# Side-chain swaps in a nanobody against Arabidopsis FAD synthetase 1

The target was chloroplastic FAD synthetase 1 (RIBF1) from Arabidopsis thaliana.

Target sequence: AEGLSPVAGGIVALGKFDALHIGHRELAIQAARIGTPYLLSFVGLAEVLGWKPRAPIVAKCDRKRVLSSWASYCGNIAPVEFEIEFASVRHLNPQQFVEKLSRELRVCGVVAGENYRFGYRASGDASELVRLCKDFGISAYIINSVMDKNQVSVNTEEEDSKSKERGQVSSTRVRHALAAGDVRYVTELLGRPHRVISRTRTQDLTSKRGRISLQTSSLLNLPPGNGVYKACSLIVGDKHPISCKVIVDTSNLYIETEEERFHNSDESQEFQLLGIEFG

Starting nanobody, numbered sequentially along the chain: ELQLVESGGGLVQAGGSLTVSCAASGRTFSDYAMGWSRQAPGKERELVAGITSGGSTYYADTVKGRFTISRDNAKNTLYLQMNSLKPEDTAMYYCAAKPGYWYDLSDDYDYWGQGTQVTVSG

Predicted structure:
């Protein structure tokens, strides 16, 4: 019918899906067990809050690929990300937000983590989400936190619920592991190798002495810390991945491979997206 | 642009007390969730305490009962009162902020100060 939202009748996972890490994946898996899975994401936060944006963990243009890779976990239905302008929900209280889910977006159910907070000033918690969803005829499912096996991690605890005494998988932990250059640990947290995307001029893809040089300013998402990464893959267009070594420093990212030229079928384009997988 | 500046660090003897504070320059301080993290040399950064924009608090087990987080929205200031200090509390303490909305307090923080050093001797 006219006016149906793209998520109507679906099961919406609620949270901050910046990293798309294994904890986020678990929410999508649980949503898929109940119905058609969606992730509800907010956009426009930096503009509303007046602060400088920082590099995302997952490049925006790469998010669909990551979500498509979750299809095998989700009954062969890749979850779809639905974006909401943060300005449109920033001041909603918990009841108003659930009303929006029910009446405007027409979702059938929601999935959220046990530590989920929502509504203006984080005034709603998981218990209130369940109660309000019942009032508005939406199913609500609360999912236990996904725990990290790394012994150096530290738990946090909400005031009315006991957080895990071991470290939760979190975007903060992903960022710290990336900064430390621990790409194996990043792979464990993400459930996939970390992929960095560069928007690169086609003319800059020519290897010089077996090395391609990229400025870190051309990267669309967060690289690992300064260091040398020997087991990497370079992805150029739709070609097979090319094994490479990557050297990261403050200003530059150097890619070393035996391939001298890197072109895709769209050589007439001024810019190309270049993928670099670490590990 | 939100700017966070920590102060109040210093040298204190074991068993002593210290308050660190974080001044925020921003128009909507009351709309942020705030937190304190610490990093000792050679260790991972650890979230120590958090406070929602609505005033709910949480603490890491390592500091629970000894540390108190609080905020003064009128002064745009975040505090961490640290009592019964131990040598293992020695670290650089960082103020952190994220929008006071929608997400798990243990999730990523978007803005960080440069830190203030706390050293506990004895």
């Amino acid at each position: 019918a006219e006016g149906l939202s793209p998520v109507a009748g679906g099961i919406v996972a609620l949270g901050k899906f910046d990293a798309l890490h294994i904890g986020h994946r678990e929410l999508a898996i649980q949503a898929a067990r109940i119905g058609t899975p969606y992730l509800l994401s907010f956009v426009g936060l930096a503009e509303v809050l007046g602060w400088k944006p920082r590099a995302p963990i997952v490049a925006k243009c790469d998010r669909k690929r990551v979500l498509s890779s979750w299809a095998s976990y989700c009954g062969n239905i890749a979850p779809v990300e639905f974006e909401i302008e943060f300005a449109s929900v920033r001041h909603l209280n918990p009841q108003q937000f659930v009303e929006k889910l029910s009446r405007e977006l027409r979702v059938c159910g929601v999935v959220a983590g046990e530590n989920y907070r929502f509504g203006y000033r984080a005034s709603g918690d998981a218990s209130e989400l369940v109660r309000l969803c019942k009032d508005f005829g939406i199913s609500a499912y609360i999912i236990n936190s996904v725990m990290d096996k790394n012994q150096v991690s530290v738990n946090t605890e909400e005031e009315d619920s006991k957080s895990k005494e071991r470290g939760q998988v979190s975007s903060t932990r992903v960022r710290h592991a990336l900064a430390a250059g621990d790409v194996r640990y990043v792979t464990e947290l993400l459930g996939r190798p970390h992929r960095v995307i560069s928007r690169t001029r086609t003319q800059d893809l020519t290897s010089k002495r077996g090395r391609i040089s990229l400025q870190t300013s051309s990267l669309l998402n967060l690289p690992p810390g300064n260091g040398v990464y020997k087991a990497c893959s370079l992805i150029v267009g739709d070609k097979h991945p090319i094994s490479c070594k990557v050297i990261v420093d403050t200003s530059n990212l150097y890619i070393e491979t035996e391939e001298e030229r890197f072109h895709n079928s769209d050589e007439s384009q001024e810019f190309q997206l270049l993928g670099i997988e670490f590990g | 642009e939100l700017q966070l500046v920590e102060s109040g660090g210093g040298l204190v003897q074991a068993g002593g007390s210290l308050t660190v504070s974080c001044a925020a320059s921003g128009r909507t301080f009351s709309d942020y969730a705030m937190g304190w993290s610490r990093q000792a040399p050679g260790k991972e950064r650890e979230l120590v305490a958090g406070i929602t924009s609505g005033g709910s608090t949480y603490y890491a087990d390592t500091v629970k009962g000894r540390f108190t987080i609080s905020r003064d929205n009128a002064k745009n200031t975040l505090y961490l009162q640290m009592n019964s200090l131990k040598p293992e509390d020695t670290a650089m303490y960082y103020c952190a902020a994220k929008p006071g909305y929608w997400y798990d307090l243990s999730d990523d923080y978007d803005y960080w100060g440069q830190g203030t050093q706390v050293t506990v001797s004895g």

All structures and changes in binding came from computation, not measurement.

## Round 1

Together, G100S and S106P were predicted to weaken the interaction with the target. Both lay in CDR3, where G100 had grazed target R121 and A122, and S106 had grazed target Q168. The variant could not be placed reliably, so its contacts offered no explanation. Proline may have restricted the loop's backbone unfavorably. The starting design remained the running best.

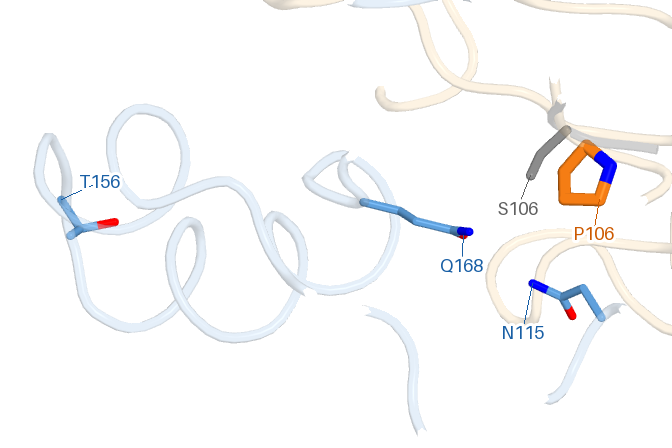
S106P near target N115, T156 and Q168, with the old side chain gray, the new one orange and target residues blue. These views use one predicted model apiece and draw its polar contacts as dashes; the text follows the consensus of the predictions, so the two can differ.

## Round 2

The variant with S53Y and G100S bound slightly more tightly than the running best in the model. In CDR2, Y53 lay against target R121, which serine had only brushed; aromatic rings suit arginine's flat guanidinium group. Binder S100 formed a backbone hydrogen bond with target A122, although binder S30 lost its bond to target R121. Both swaps were kept, and the tolerance of S100 cast suspicion on the earlier proline.

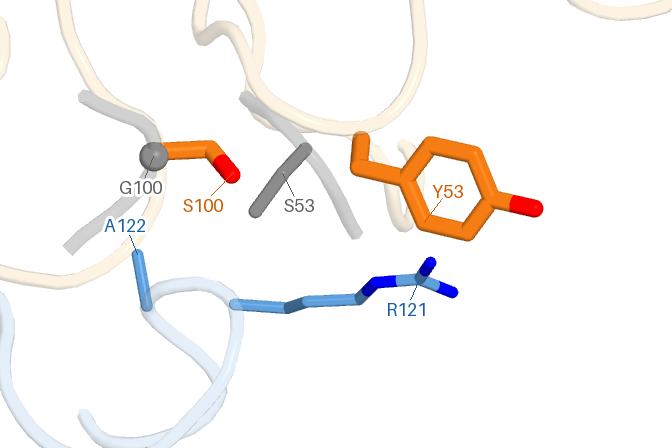
G100S and S53Y beside target R121 and A122.

## Round 3

In silico, R27F with Y53S left affinity about the same. In CDR1, R27 had only skimmed target L49 and G50, and phenylalanine found no lasting contact. Binder S53 gave up the packing on target R121, while binder Y32 settled against target W51, possibly compensating. Neither swap was kept.

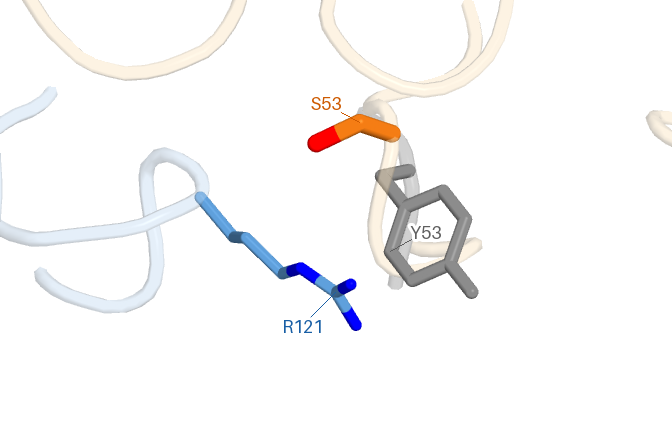
Y53S beside target R121.

## Round 4

The binder carrying Y53S and Y101F roughly matched the running best in predicted binding. In CDR3, Y101 had rested against target L49, F86, Y120 and R121. Phenylalanine retained F86 and Y120 and exchanged the others for V89, R90 and G119, suggesting that this partly hydrophobic patch did not need the hydroxyl. Binder S53 again made little contact with target R121. The running best stood.

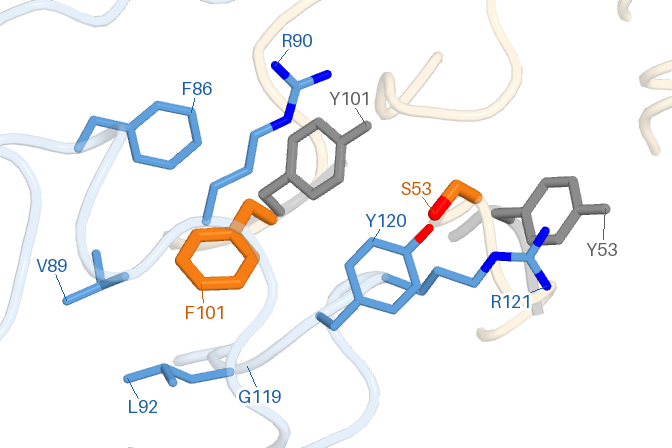
Y101F and Y53S among target F86, V89, R90, Y120 and R121.

## Round 5

Combining A33Y with Y53S greatly weakened the computed interaction. A33, in CDR1, had made no stable target contact, and the variant had no dependable pose. Because Y53S had been tolerated in other pairings, A33Y was the likelier cause, perhaps because its bulky ring crowded the binder's own loops. Both swaps were dropped.

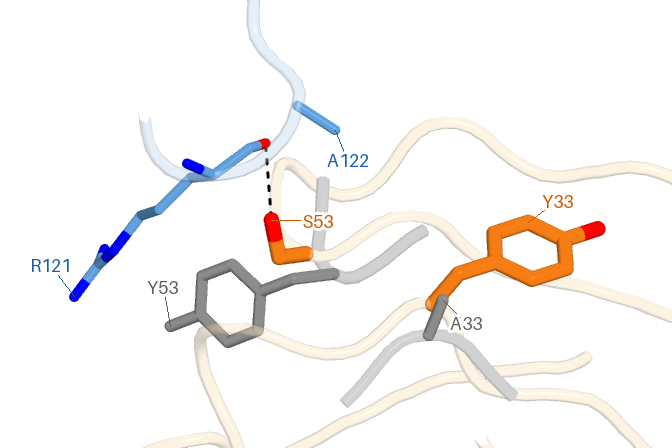
Y53S and A33Y with target R121 and A122.

## Round 6

The complex with the R27F and Y103E variant was predicted to be far tighter than that of the running best. In CDR3, E103 preserved the backbone hydrogen bond that tyrosine had made with target R117, and added packing and a salt bridge with target K16. Binder T52, S56 and T57 in CDR2 also engaged target R117.

Binder F27 made no steady contact, so a carboxylate near the target's basic K16 and R117 was the more plausible source of the gain, although it was not tested alone. Both swaps entered the running best.

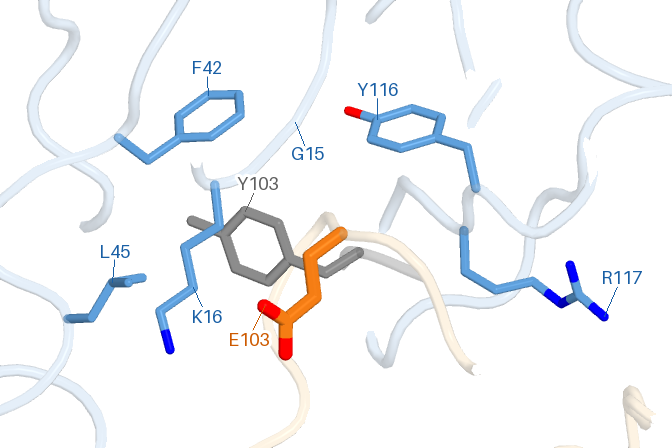
Y103E among target G15, K16, F42 and R117.

## Round 7

In silico, Y109F lowered affinity for the target. This CDR3 residue hydrogen-bonded to target T172 through its backbone with either ring, so its own contact did not explain the decline. Elsewhere, despite some new hydrogen bonds, binder D31 lost its salt bridge with target R90, and binder P99 and Y101 left target L49. The hydroxyl may have helped shape the loop, and Y109 was retained.

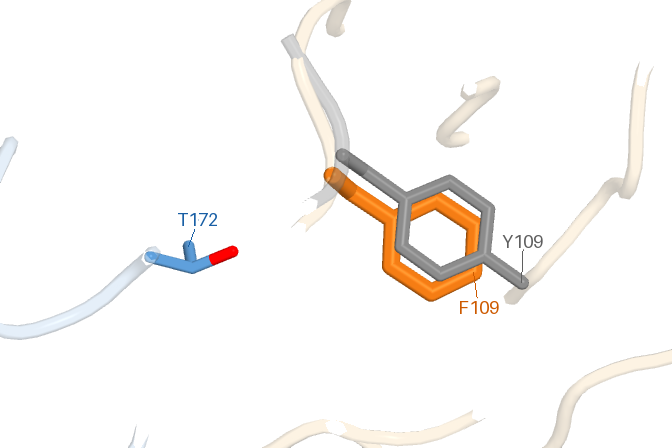
Y109F beside target T172.

## Round 8

Carrying Y53S alone, the binder was expected to bind about as well as the running best. Serine replaced the ring's packing against target R121 with hydrogen bonds to that residue, and neighboring binder T52 bonded to the backbone of target R121 and A122. Polar contacts apparently served about as well as aromatic packing here. Y53 stayed.

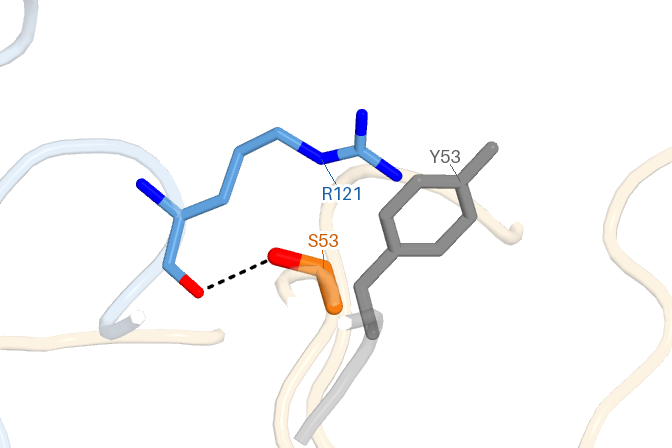
Y53S next to target R121.

## Round 9

The joint effect of F27R, Y53S and E103F was a much weaker predicted interaction. Binder F103 nestled against target G15, K16, F42 and L45 and kept the backbone bond to target R117, but could not form the salt bridge with K16. Binder R27 hydrogen-bonded to the backbone of target L49 and G50, and binder S53 bonded to target R121. These additions seemingly could not replace the charge at position 103, although the swaps were not separated. None was kept.

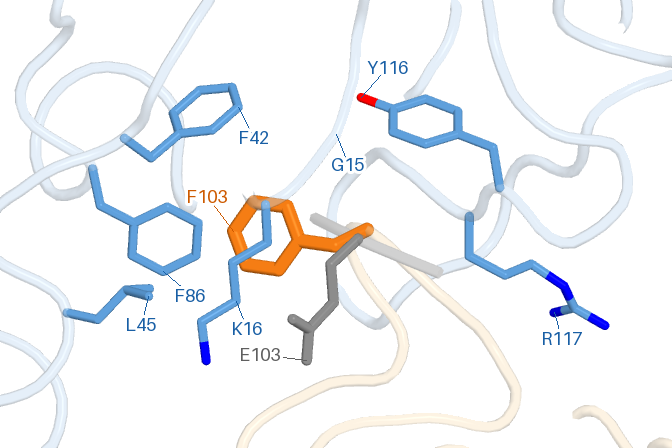
E103F among target G15, K16, F42, L45 and R117.

## Round 10

The G50A variant formed a tighter modelled complex than the running best. Neither glycine nor alanine at this CDR2 position touched the target consistently, so the benefit appeared indirect. Alanine's methyl group limits backbone flexibility and may have steadied the binder's loops. Binder D104 gained a hydrogen bond to target Q168, and G50A was carried forward.

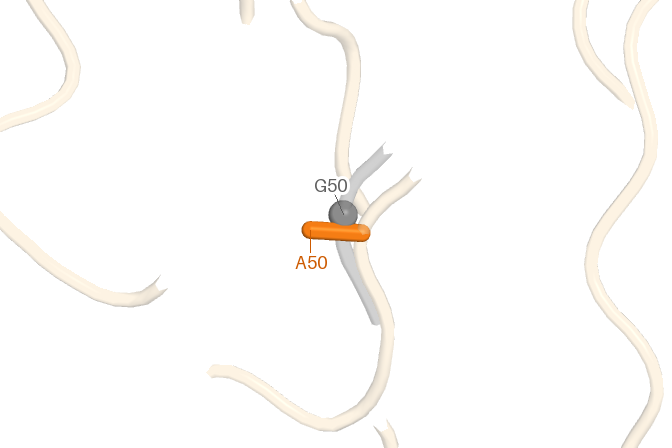
G50A, with no target residue close enough to be drawn.

## Round 11

D104Q with D110E, both in CDR3, lowered the computed affinity. Binder Q104 exchanged aspartate's hydrogen bond to target Q168 for bonds to the backbone of target N115 and Y116. Binder E110 kept the contacts with target W51 and R54 and added a salt bridge with target K16.

However, binder S30, D31 and T52 lost contacts with target R121, R90 and R117, respectively. One or both longer side chains may have shifted the binder at the expense of CDR1 and CDR2. The pair was discarded.

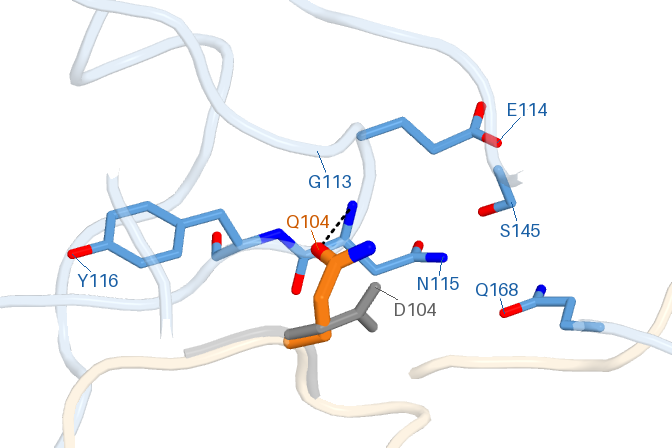
D104Q among target G113, N115, Y116 and Q168.

## Round 12

The binder carrying L105Q fell far short of the running best in predicted binding. In CDR3, L105 had leaned against target R117 and shared a backbone hydrogen bond with target N115. With glutamine, no reliable pose emerged. Leucine's nonpolar side chain may have held this stretch in position for backbone pairing, and it was retained.

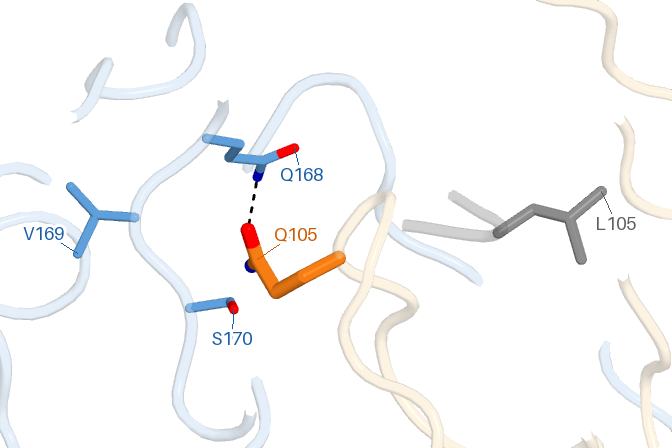
L105Q near target Q168, V169 and S170, with the old binder laid onto the new pose.

## Round 13

Together, the CDR3 swaps K98G, E103Y and Y109F weakened the modelled interaction. Binder K98 had lacked a stable contact, and glycine only grazed target W51. Binder Y103 kept glutamate's contacts with target K16 and R117 and added G15, but carried no charge. Binder F109 still bonded to target T172. Since Y109F had been unfavorable alone, the decline could not be assigned to position 103. The running best was unchanged.

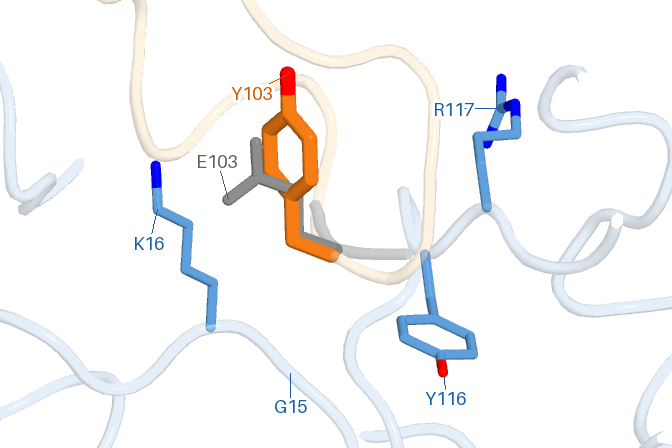
E103Y beside target G15, K16, Y116 and R117.

## Round 14

The variant with F27R, Y53S and E103Y was predicted to bind far less tightly than the running best. Binder R27 found no steady partner, and S53 scarcely reached target R121. Binder Y103 packed against target G15, K16 and F42, while binder T52 lost its packing on target R117, as it had in round 9.

Earlier neutral results at positions 27 and 53 pointed to the loss of glutamate. In this running best, E103 touched target K16 without a salt bridge, so its advantage may have reflected broader charge complementarity. None of the swaps was kept.

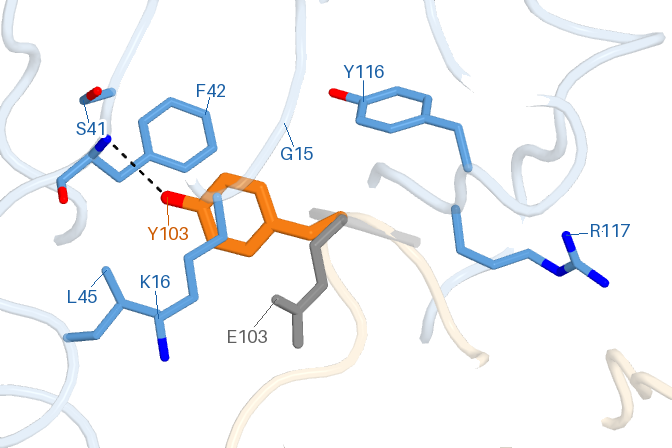
E103Y among target G15, K16, F42, L45 and R117.

## The overall best and what the target favored

The design from round 10 was the overall best. It carried R27F, G50A, S53Y, G100S and Y103E, had a confidently modelled interface, and was predicted to bind far better than the start.

Final sequence: ELQLVESGGGLVQAGGSLTVSCAASGFTFSDYAMGWSRQAPGKERELVAAITYGGSTYYADTVKGRFTISRDNAKNTLYLQMNSLKPEDTAMYYCAAKPSYWEDLSDDYDYWGQGTQVTVSG

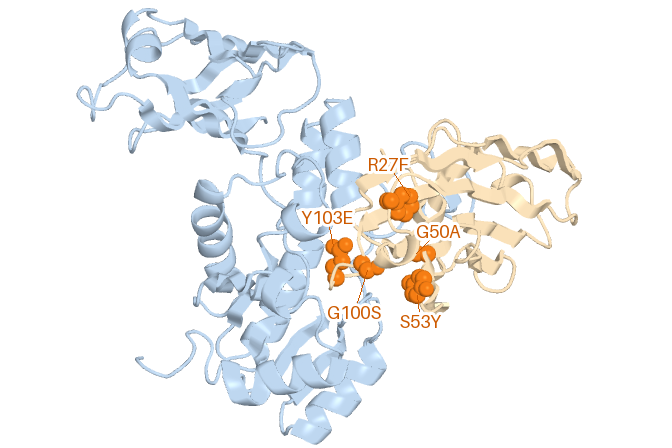
The whole final complex, with the target pale blue, the binder pale orange and side chains that differ from the start as orange spheres.

The predictions favored an interface carried mainly by CDR3, with acidic side chains facing the target's basic ones. Glutamate was preferred at binder position 103, beside target K16. Binder D108, never varied, formed salt bridges with target K16, R54 and R175, and binder D110 paired with target R54.

Nonpolar contacts complemented these charges. The models accepted either tyrosine or phenylalanine at binder position 101 against target F86, and preferred leucine at 105 against target R117. Binder W102, also never varied, sat among target F42, F86, V89, F97 and F118. In CDR2, alanine was favored over glycine at 50, while either tyrosine or serine served at 53.

The predictions argued against glutamine at binder position 105 and against removing the hydroxyl of Y109. On the less direct evidence of combined swaps, they also disfavored aromatic rings at 103, tyrosine at 33, proline at 106, and lengthening D104 and D110 together.